# Designing a nanobody against glutamine synthetase adenylyltransferase

The target is glutamine synthetase adenylyltransferase from the Pseudomonas syringae group.

Target sequence: MAMLISAHLLAAPPRPSADLATCTRSATLLACNDVHGNSYSVATAGSTTWLKGYEVLDKRRWAQTNSRYGQLTFFTGLASDGEAWAGTVQRVGWTTITRVSSSSGTRSKITCSRLNGCR

Starting nanobody, numbered sequentially rather than by an antibody scheme: QVQLVESGGGLVRPGGSLRLSCAASGSGFSFYSMGWYRQAPGKQRELVARIDIFGNTDYADSVKGRFTISRDNAKNAVYLQMNSLKPEDTAVYYCNAESARIPGVEYWGQGTQVTVSS

Co-folded model of the target and the binder:
């Protein structure tokens, strides 16, 4: 029996739904709104990615920056409710391991593998 | 969770063509960079082609000019058109989805066999 772990059950960055999204795309920006009014955007320059989001349910705005250095990625984020988070991604073969710590004291680990998805 | 299912593999003679398809299920396809990787027996997995969330493409040198990656965000699909196939293209081809939103989140398909032989 496969166990599914929702990203929303972990102390991870906000992950609003993008189902049935309407998007505007350019060479360096993707900005989307979903049918529920959530919005998110991604912009890239060099090895750095900037993300922003708005979550309708909690009226929560957030921003995150990801910086990739080879097999490691560092990321930090902040939300309008004062929550902050930081984490790392390590890539080993077919597997990624993501560790996140938040200002609420929560720590989480997500492992994504070829055969088992993300857990 | 995103599930990826590849199709379109098979046996083809040198010089022939195949078109691989990867169907994605789940939400947020527009926020995934998509890629095709391959692994031949006894060799390390290698990148074949990628297409990011902006539509920019990147190819392995060994396939430039012969392979074309494309995506259809409305159909949640990514494709690999493979022309002028050579025996050295023989491998299992895997679809990959890497989240641009959630660092470290990525998914793989189960793979589809491509065999180029006389």
């Amino acid at each position: 029996m496969a166990m599914l772990i929702s990203a929303h059950l972990l102390a991870a960055p906000p992950r609003p739904s993008a189902d049935l999204a309407t998007c505007t795309r350019s060479a360096t920006l993707l900005a989307c709104n979903d049918v529920h009014g959530n919005s998110y955007s991604v912009a890239t320059a060099g090895s750095t990615t900037w993300l922003k989001g708005y979550e309708v349910l909690d009226k929560r705005r957030w921003a995150q920056t990801n910086s990739r250095y080879g097999q490691l990625t560092f990321f930090t984020g902040l939300a309008s409710d004062g929550e902050a988070w930081a984490g790392t991604v390590q890539r080993v073969g077919w597997t990624t391991i993501t560790r996140v710590s938040s200002s609420s004291g929560t720590r989480s680990k997500i492992t994504c593998s070829r055969l088992n998805g993300c857990r | 969770q995103v599930q990826l299912v590849e199709s379109g593999g098979g046996l083809v003679r040198p010089g022939g063509s195949l078109r691989l398809s990867c169907a994605a299920s789940g939400s947020g396809f527009s926020f995934y960079s998509m890629g095709w990787y391959r692994q031949a027996p006894g060799k390390q997995r290698e990148l074949v082609a990628r297409i990011d969330i902006f539509g920019n493409t990147d190819y392995a040198d060994s396939v430039k000019g012969r392979f074309t990656i494309s995506r259809d965000n409305a159909k949640n699909a990514v494709y690999l058109q493979m022309n002028s196939l050579k025996p050295e293209d023989t491998a299992v081809y895997y679809c990959n989805a890497e989240s641009a939103r959630i660092p470290g989140v990525e998914y793989w398909g189960q793979g589809t066999q491509v065999t180029v032989s006389s």

Every structure and every verdict on binding here comes from computation, not measurement.

## CDR1 and CDR3

Binder S30, in CDR1, only grazes target C23, R25 and L30. Is the S30V mutant predicted to bind less well than the starting design?

Yes, far less well. The pose shifts, and although the valine rests against target L30, binder F31 loses its hold on target L30 and C32. The added bulk may dislodge its aromatic neighbour. The starting sequence remains the working design.

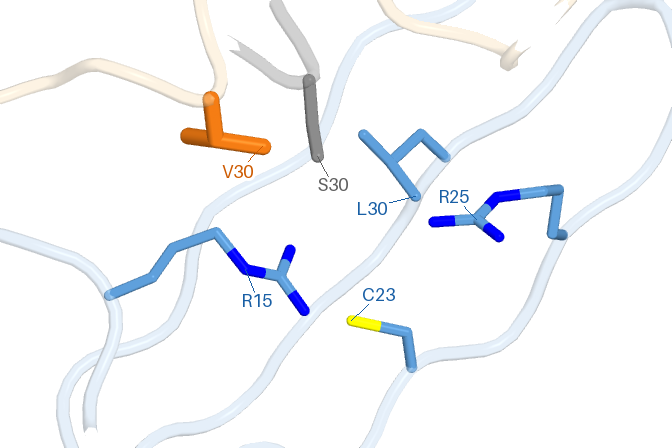
S30V beside target C23, R25 and L30, with the old side chain in gray, the new one in orange and target residues in blue. Throughout, dashed lines are the polar contacts of just the one model drawn; some don't hold up in repeat predictions, and the text doesn't count them.

Binder G104, in CDR3, makes a backbone hydrogen bond to target T96. What consequence does G104T have for predicted binding?

Binding is expected to become much weaker, and the glycine stays. No reliable pose emerges, so contacts cannot explain the loss. The loop may need glycine's small size or backbone freedom to lie against the target strand.

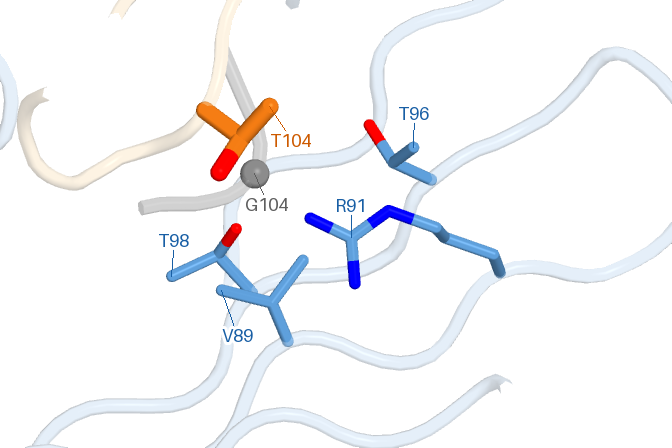
G104T with target V89, R91, T96 and T98.

Binder S30 makes only glancing contacts, while binder E106 forms a salt bridge with target R91 and lies against T96. Would making S30D and E106Q together give a better predicted binder?

Yes, and this mutant becomes the working design. D30 forms a salt bridge with target R25. Q106 gives up the bridge to R91 but keeps T96, and both it and binder W108 gain hydrogen bonds to the backbone of target W94. Either the new charge pair or the backbone bonds could help; this mutant cannot separate them.

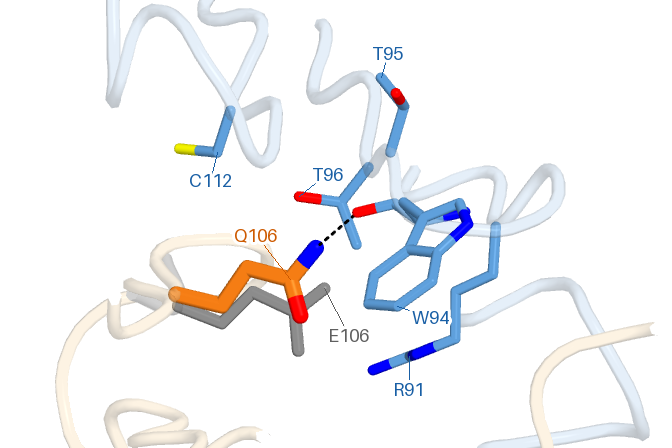
E106Q with target R91, W94, T96 and C112.

Binder R101 hydrogen-bonds to the backbone of target A12 and P13 and touches Y40, while binder Q106 engages target W94 and T96. Does combining R101I with Q106W sacrifice predicted binding strength?

No, computed strength is roughly preserved, but neither mutation is adopted. I101 meets target V42 and L51, and W106 spreads over target R91, W94, T95 and T96. The added packing may offset the hydrogen bonds lost at both positions.

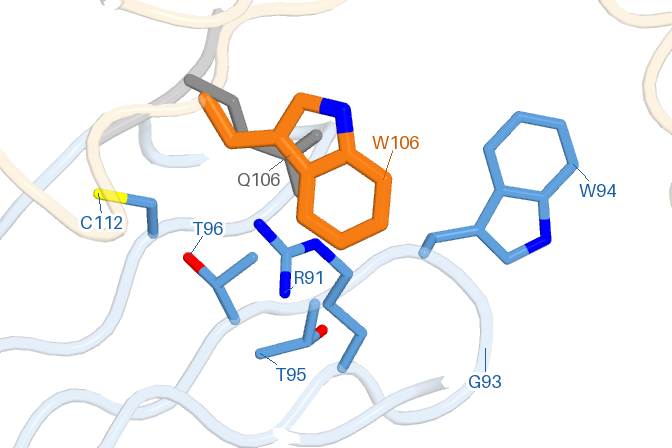
Q106W with target R91, W94, T95 and T96.

Binder I102 just brushes target L9. Would you expect I102L to destabilise the complex?

Yes, the modelled complex is less stable, so isoleucine stays. L102 finds no lasting contact, and binder R101 trades target P13 and Y40 for L51. Moving the side chain's branch point may alter the loop's shape, which would let even a lightly engaged residue matter.

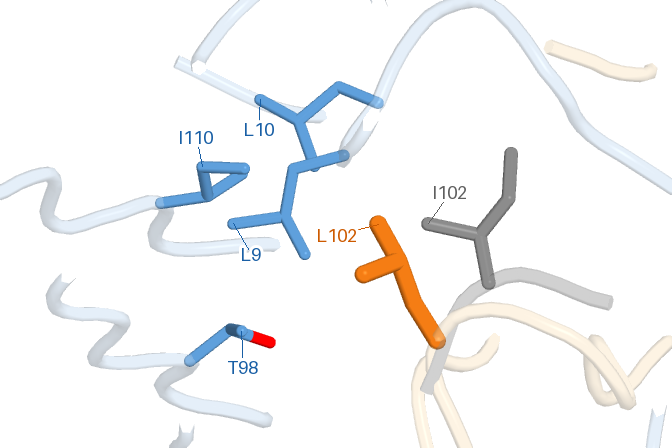
I102L with target L9, L10, T98 and I110.

## The target's strands around Y40 and F75

Binder F31 sits against target L30, C32, Y40 and V42. Is the F31V mutant predicted to bind less well than the working design?

Yes, less well, and it is set aside. Of those partners, valine reaches only Y40. It is probably too short to cover the largely nonpolar patch that the phenyl ring spans.

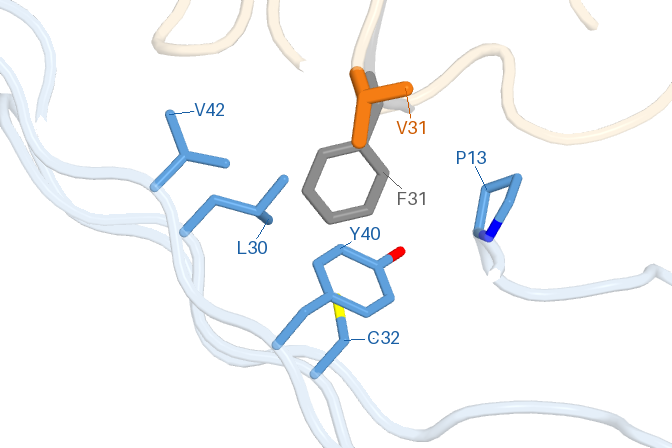
F31V with target L30, C32, Y40 and V42.

Binder F31 covers that patch, while binder P103 touches target F75 and makes a backbone hydrogen bond to T98. What do F31M and P103D together do to predicted binding?

It becomes much weaker, and both are dropped. The mutant cannot be placed on the target with confidence. Losing the ring and putting a charge beside target F75 are both plausible costs, but neither can be singled out.

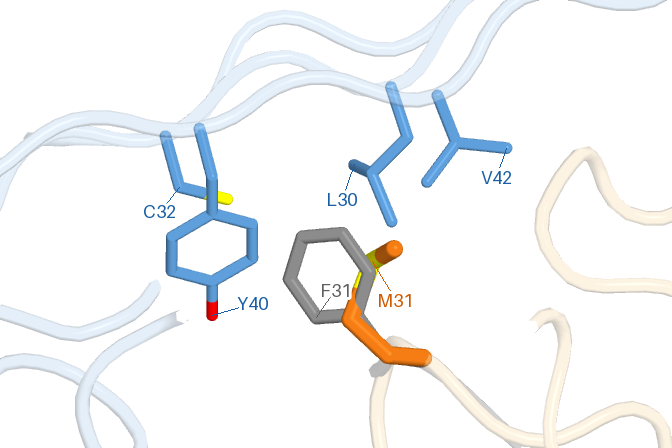
F31M laid onto the working design's pose, with target L30, C32, Y40 and V42.

The working design still has P103 against target F75, with its backbone bonded to T98. Would P103L alone give a better predicted binder?

Yes, a better one, and the mutation is carried forward. Leucine contacts target N66, F75 and V89, although the bond to T98 is absent. Binder Q106 also gains a hydrogen bond to the backbone of target C112. A longer, uncharged side chain probably fills this site more fully, and removing proline's constraint may help the loop settle.

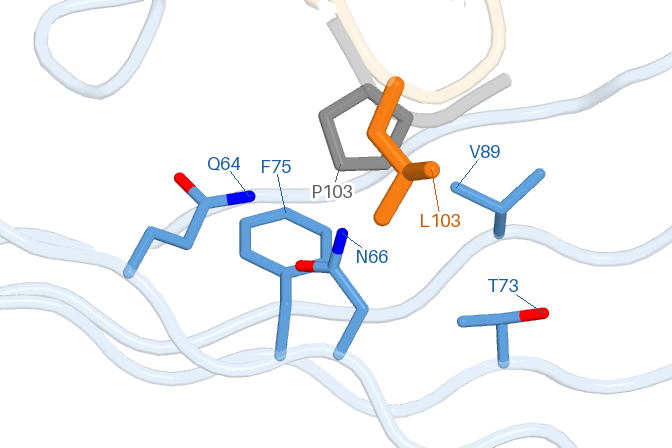
P103L with target N66, F75 and V89.

Binder R101 now contacts only target Y40. Does R101L sacrifice predicted binding strength?

No, computed strength improves, and L101 joins the working design. It keeps Y40 and adds target P16, while binder L103 recovers the backbone bond to target T98. Arginine was making no salt bridge, so a compact nonpolar group plausibly suits these two rings better. The earlier isoleucine brought no net gain, but it touched different residues and came with a second mutation.

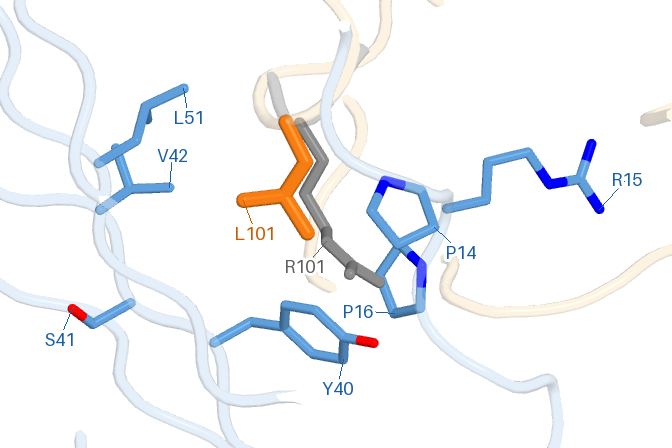
R101L with target P16, Y40, V42 and L51.

## CDR3 along target W94, T96 and T98

Binder Q106 hydrogen-bonds to target T96 and to the backbone of W94 and C112. Would you expect Q106E, a return to the starting residue, to destabilise the complex?

Yes, the predicted loss is large, and glutamine stays. Glutamate restores the salt bridge with target R91 and still bonds to T96, but both backbone bonds disappear, as does the one from binder W108 to target W94. Glutamine's amide can donate hydrogen bonds to backbone carbonyls, which a carboxylate cannot. That ability appears to be worth more here than the charge pair.

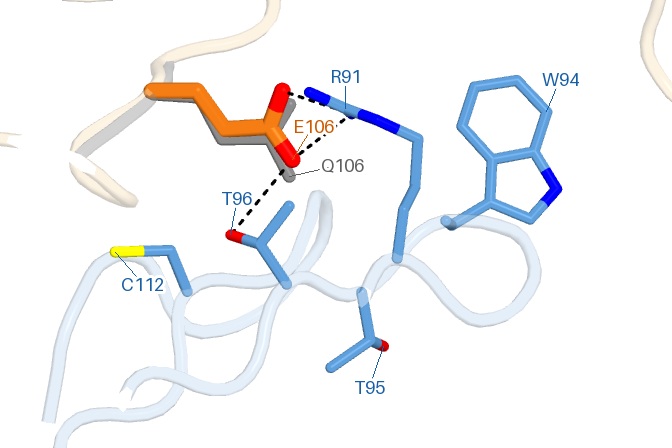
Q106E with target R91, W94, T96 and C112.

Binder V105 lies at the very edge of contact with target C112 and C118. Is the V105Q mutant predicted to bind less well?

No, about as well, and the working design is unchanged. Glutamine hydrogen-bonds to target R15 and rests on C118, but binder L103 and Q106 lose their hydrogen bonds to target T98 and T96, respectively. The gains and losses seem to cancel.

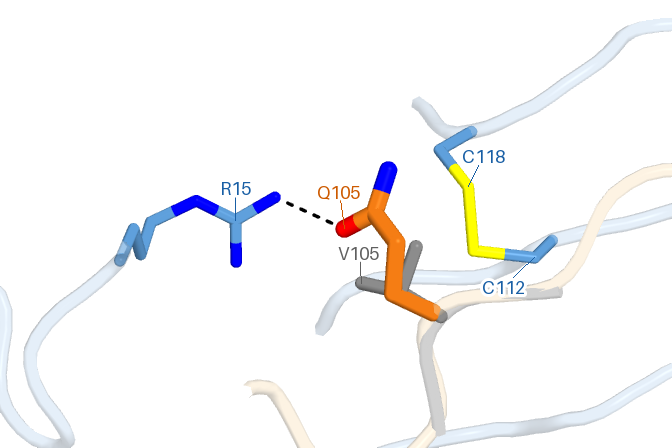
V105Q with target R15, C112 and C118.

Binder L103 nestles against target N66, F75 and V89, with a backbone bond to T98. What consequence does L103Q have for predicted binding?

Essentially none, and leucine is retained. Glutamine keeps N66, F75 and the backbone bond, loses V89 and adds a hydrogen bond to N66. The site apparently accepts a neutral polar residue of similar reach, whose hydrogen bond may make up for lost packing.

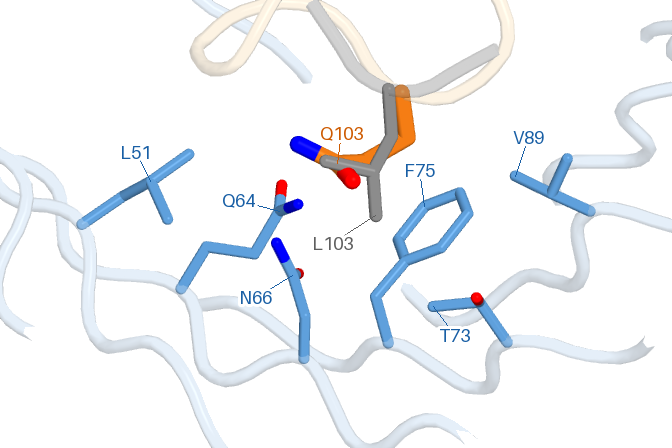
L103Q with target N66, F75 and V89.

## The CDR1 patch and the middle of CDR3

Binder S27 touches target A18. Would S27W give a better predicted binder?

No, a roughly equivalent one, so serine stays. Tryptophan only skims target P13 and R15, and binder L103 loses its bond to target T98. The large ring seems to find no pocket that would reward its size.

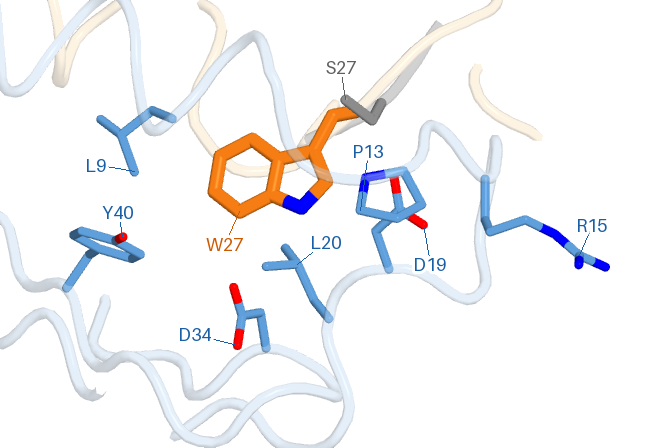
S27W with target P13, R15, D19 and L20.

Binder L103 still occupies the site formed by target N66, F75 and V89. Does L103K sacrifice predicted binding strength?

Yes, a great deal, and the mutation is rejected. The nanobody adopts a different pose, in which lysine has no consistent partner. Since glutamine is tolerated, the likely problem is the cost of burying a charge, perhaps made worse by target R91 nearby.

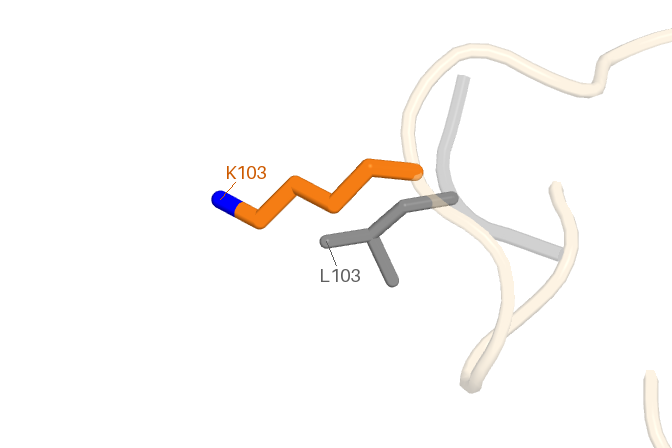
L103K, with the working design laid onto the mutant's pose.

Binder F31 now spans target L20, L30, C32, Y40 and V42, while binder V105 grazes target C112 and C118. Would you expect F31K with V105I to destabilise the complex?

Yes, the modelled complex is far less stable, and neither is kept. K31 contacts only target C23, and binder D30 loses target L20 and its salt bridge with R25. I105 makes the same faint contacts as valine. A charge in place of the ring is the likelier cause, though the pair does not isolate it.

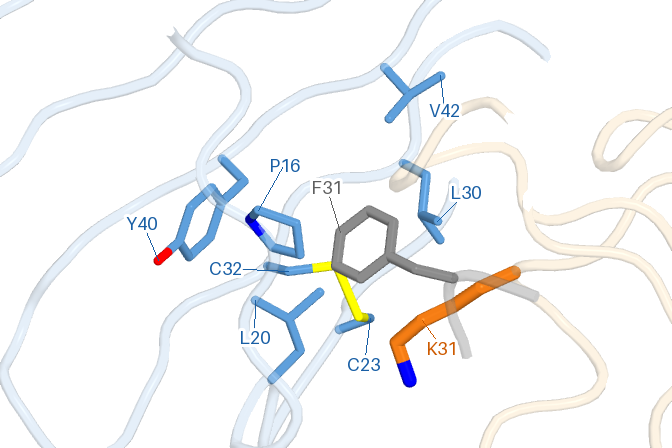
F31K with target L20, C23, L30, C32, Y40 and V42.

Binder D30 touches target L20 and pairs with R25, next to binder F31 on its nonpolar patch. Is a mutant carrying D30L and F31Y predicted to bind less well?

Yes, less well, so the working design stands. The leucine meets target L20 and C23 but cannot form the salt bridge. Tyrosine keeps most of the ring's packing and hydrogen-bonds to the backbone of target C32 and Y40, while CDR3 loses bonds to target T96 and T98. The new bonds may not repay these losses and the burial of a hydroxyl, but neither mutation can be blamed alone.

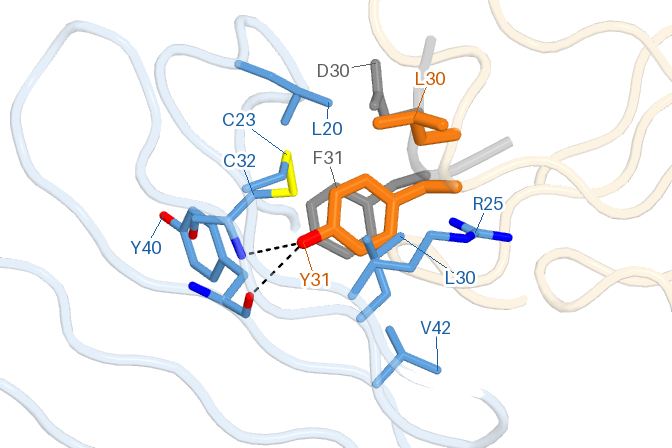
D30L and F31Y with target L20, C23, R25, C32 and Y40.

Binder D30 retains its contacts with target L20 and R25. What consequence does D30T alone have for predicted binding?

It is about unchanged, and aspartate stays. Threonine leans on target L30 instead, which suggests that the salt bridge is dispensable in this design. The similarly shaped valine fared far worse in the starting design, so branching alone cannot explain that result. Threonine's hydroxyl or the altered CDR3 may make the difference.

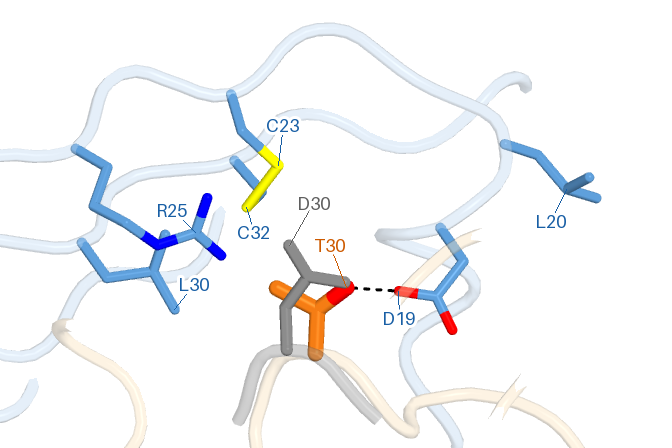
D30T with target L20, R25 and L30.

Binder F31 covers target L20, L30, C32, Y40 and V42, whereas binder Y32 has no stable contact. Would F31I together with Y32R give a better predicted binder?

No, a worse one, and both are discarded. Isoleucine touches only target A18 and L30, arginine scarcely reaches target D19, and binder F54 loses target V42. Poorer coverage of the patch would fit the F31V result, although Y32R may contribute.

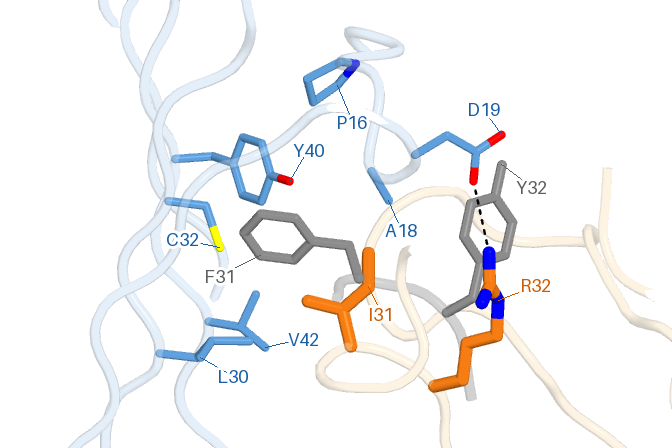
F31I and Y32R with target A18, D19, L30, Y40 and V42.

## The whole interface

The best design carries S30D, R101L, P103L and E106Q. Its interface is modelled with confidence, and it is predicted to bind far better than the starting nanobody.

Final sequence: QVQLVESGGGLVRPGGSLRLSCAASGSGFDFYSMGWYRQAPGKQRELVARIDIFGNTDYADSVKGRFTISRDNAKNAVYLQMNSLKPEDTAVYYCNAESALILGVQYWGQGTQVTVSS

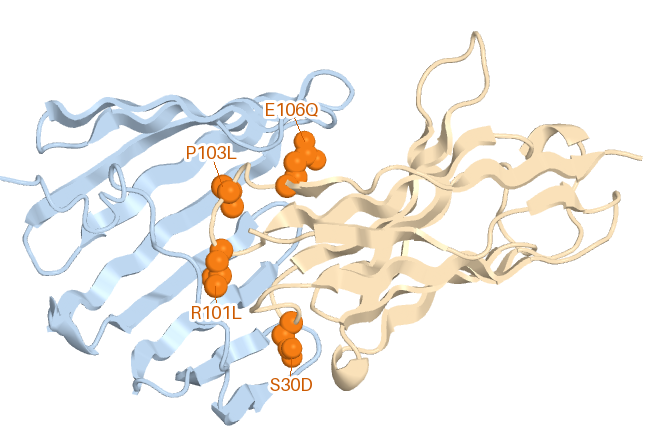
The final complex, with the target in pale blue, the binder in pale orange and the side chains that differ from the start as orange spheres.

On the CDR1 side, the predictions favor phenylalanine at binder position 31, covering target L20, L30, C32, Y40 and V42. Every mutant that replaces it fares worse, though only valine is tested alone. Position 30 suits a small polar residue, either aspartate or threonine. Binder I53 and F54 in CDR2 extend the packing over target L30 and V42, while binder framework residues Q39, R45, Y94 and W108 gather around target W94. These CDR2 and framework positions are never varied, so their value is inferred from contacts alone.

In CDR3, the predictions favor leucine at 101 against target P16 and Y40, isoleucine over leucine at 102, and an uncharged leucine or glutamine at 103 against target N66 and F75. They also favor glycine at 104 beside target T96, and glutamine at 106 to bond with the target backbone. Larger side chains tried at 27 and 105 bring no computed gain.

The changes to avoid, on these predictions, are a smaller or charged residue at 31, a charge at 103, added bulk at 104 and glutamate at 106. Overall, this target appears to reward well-covered nonpolar patches and backbone hydrogen bonds more than extra salt bridges.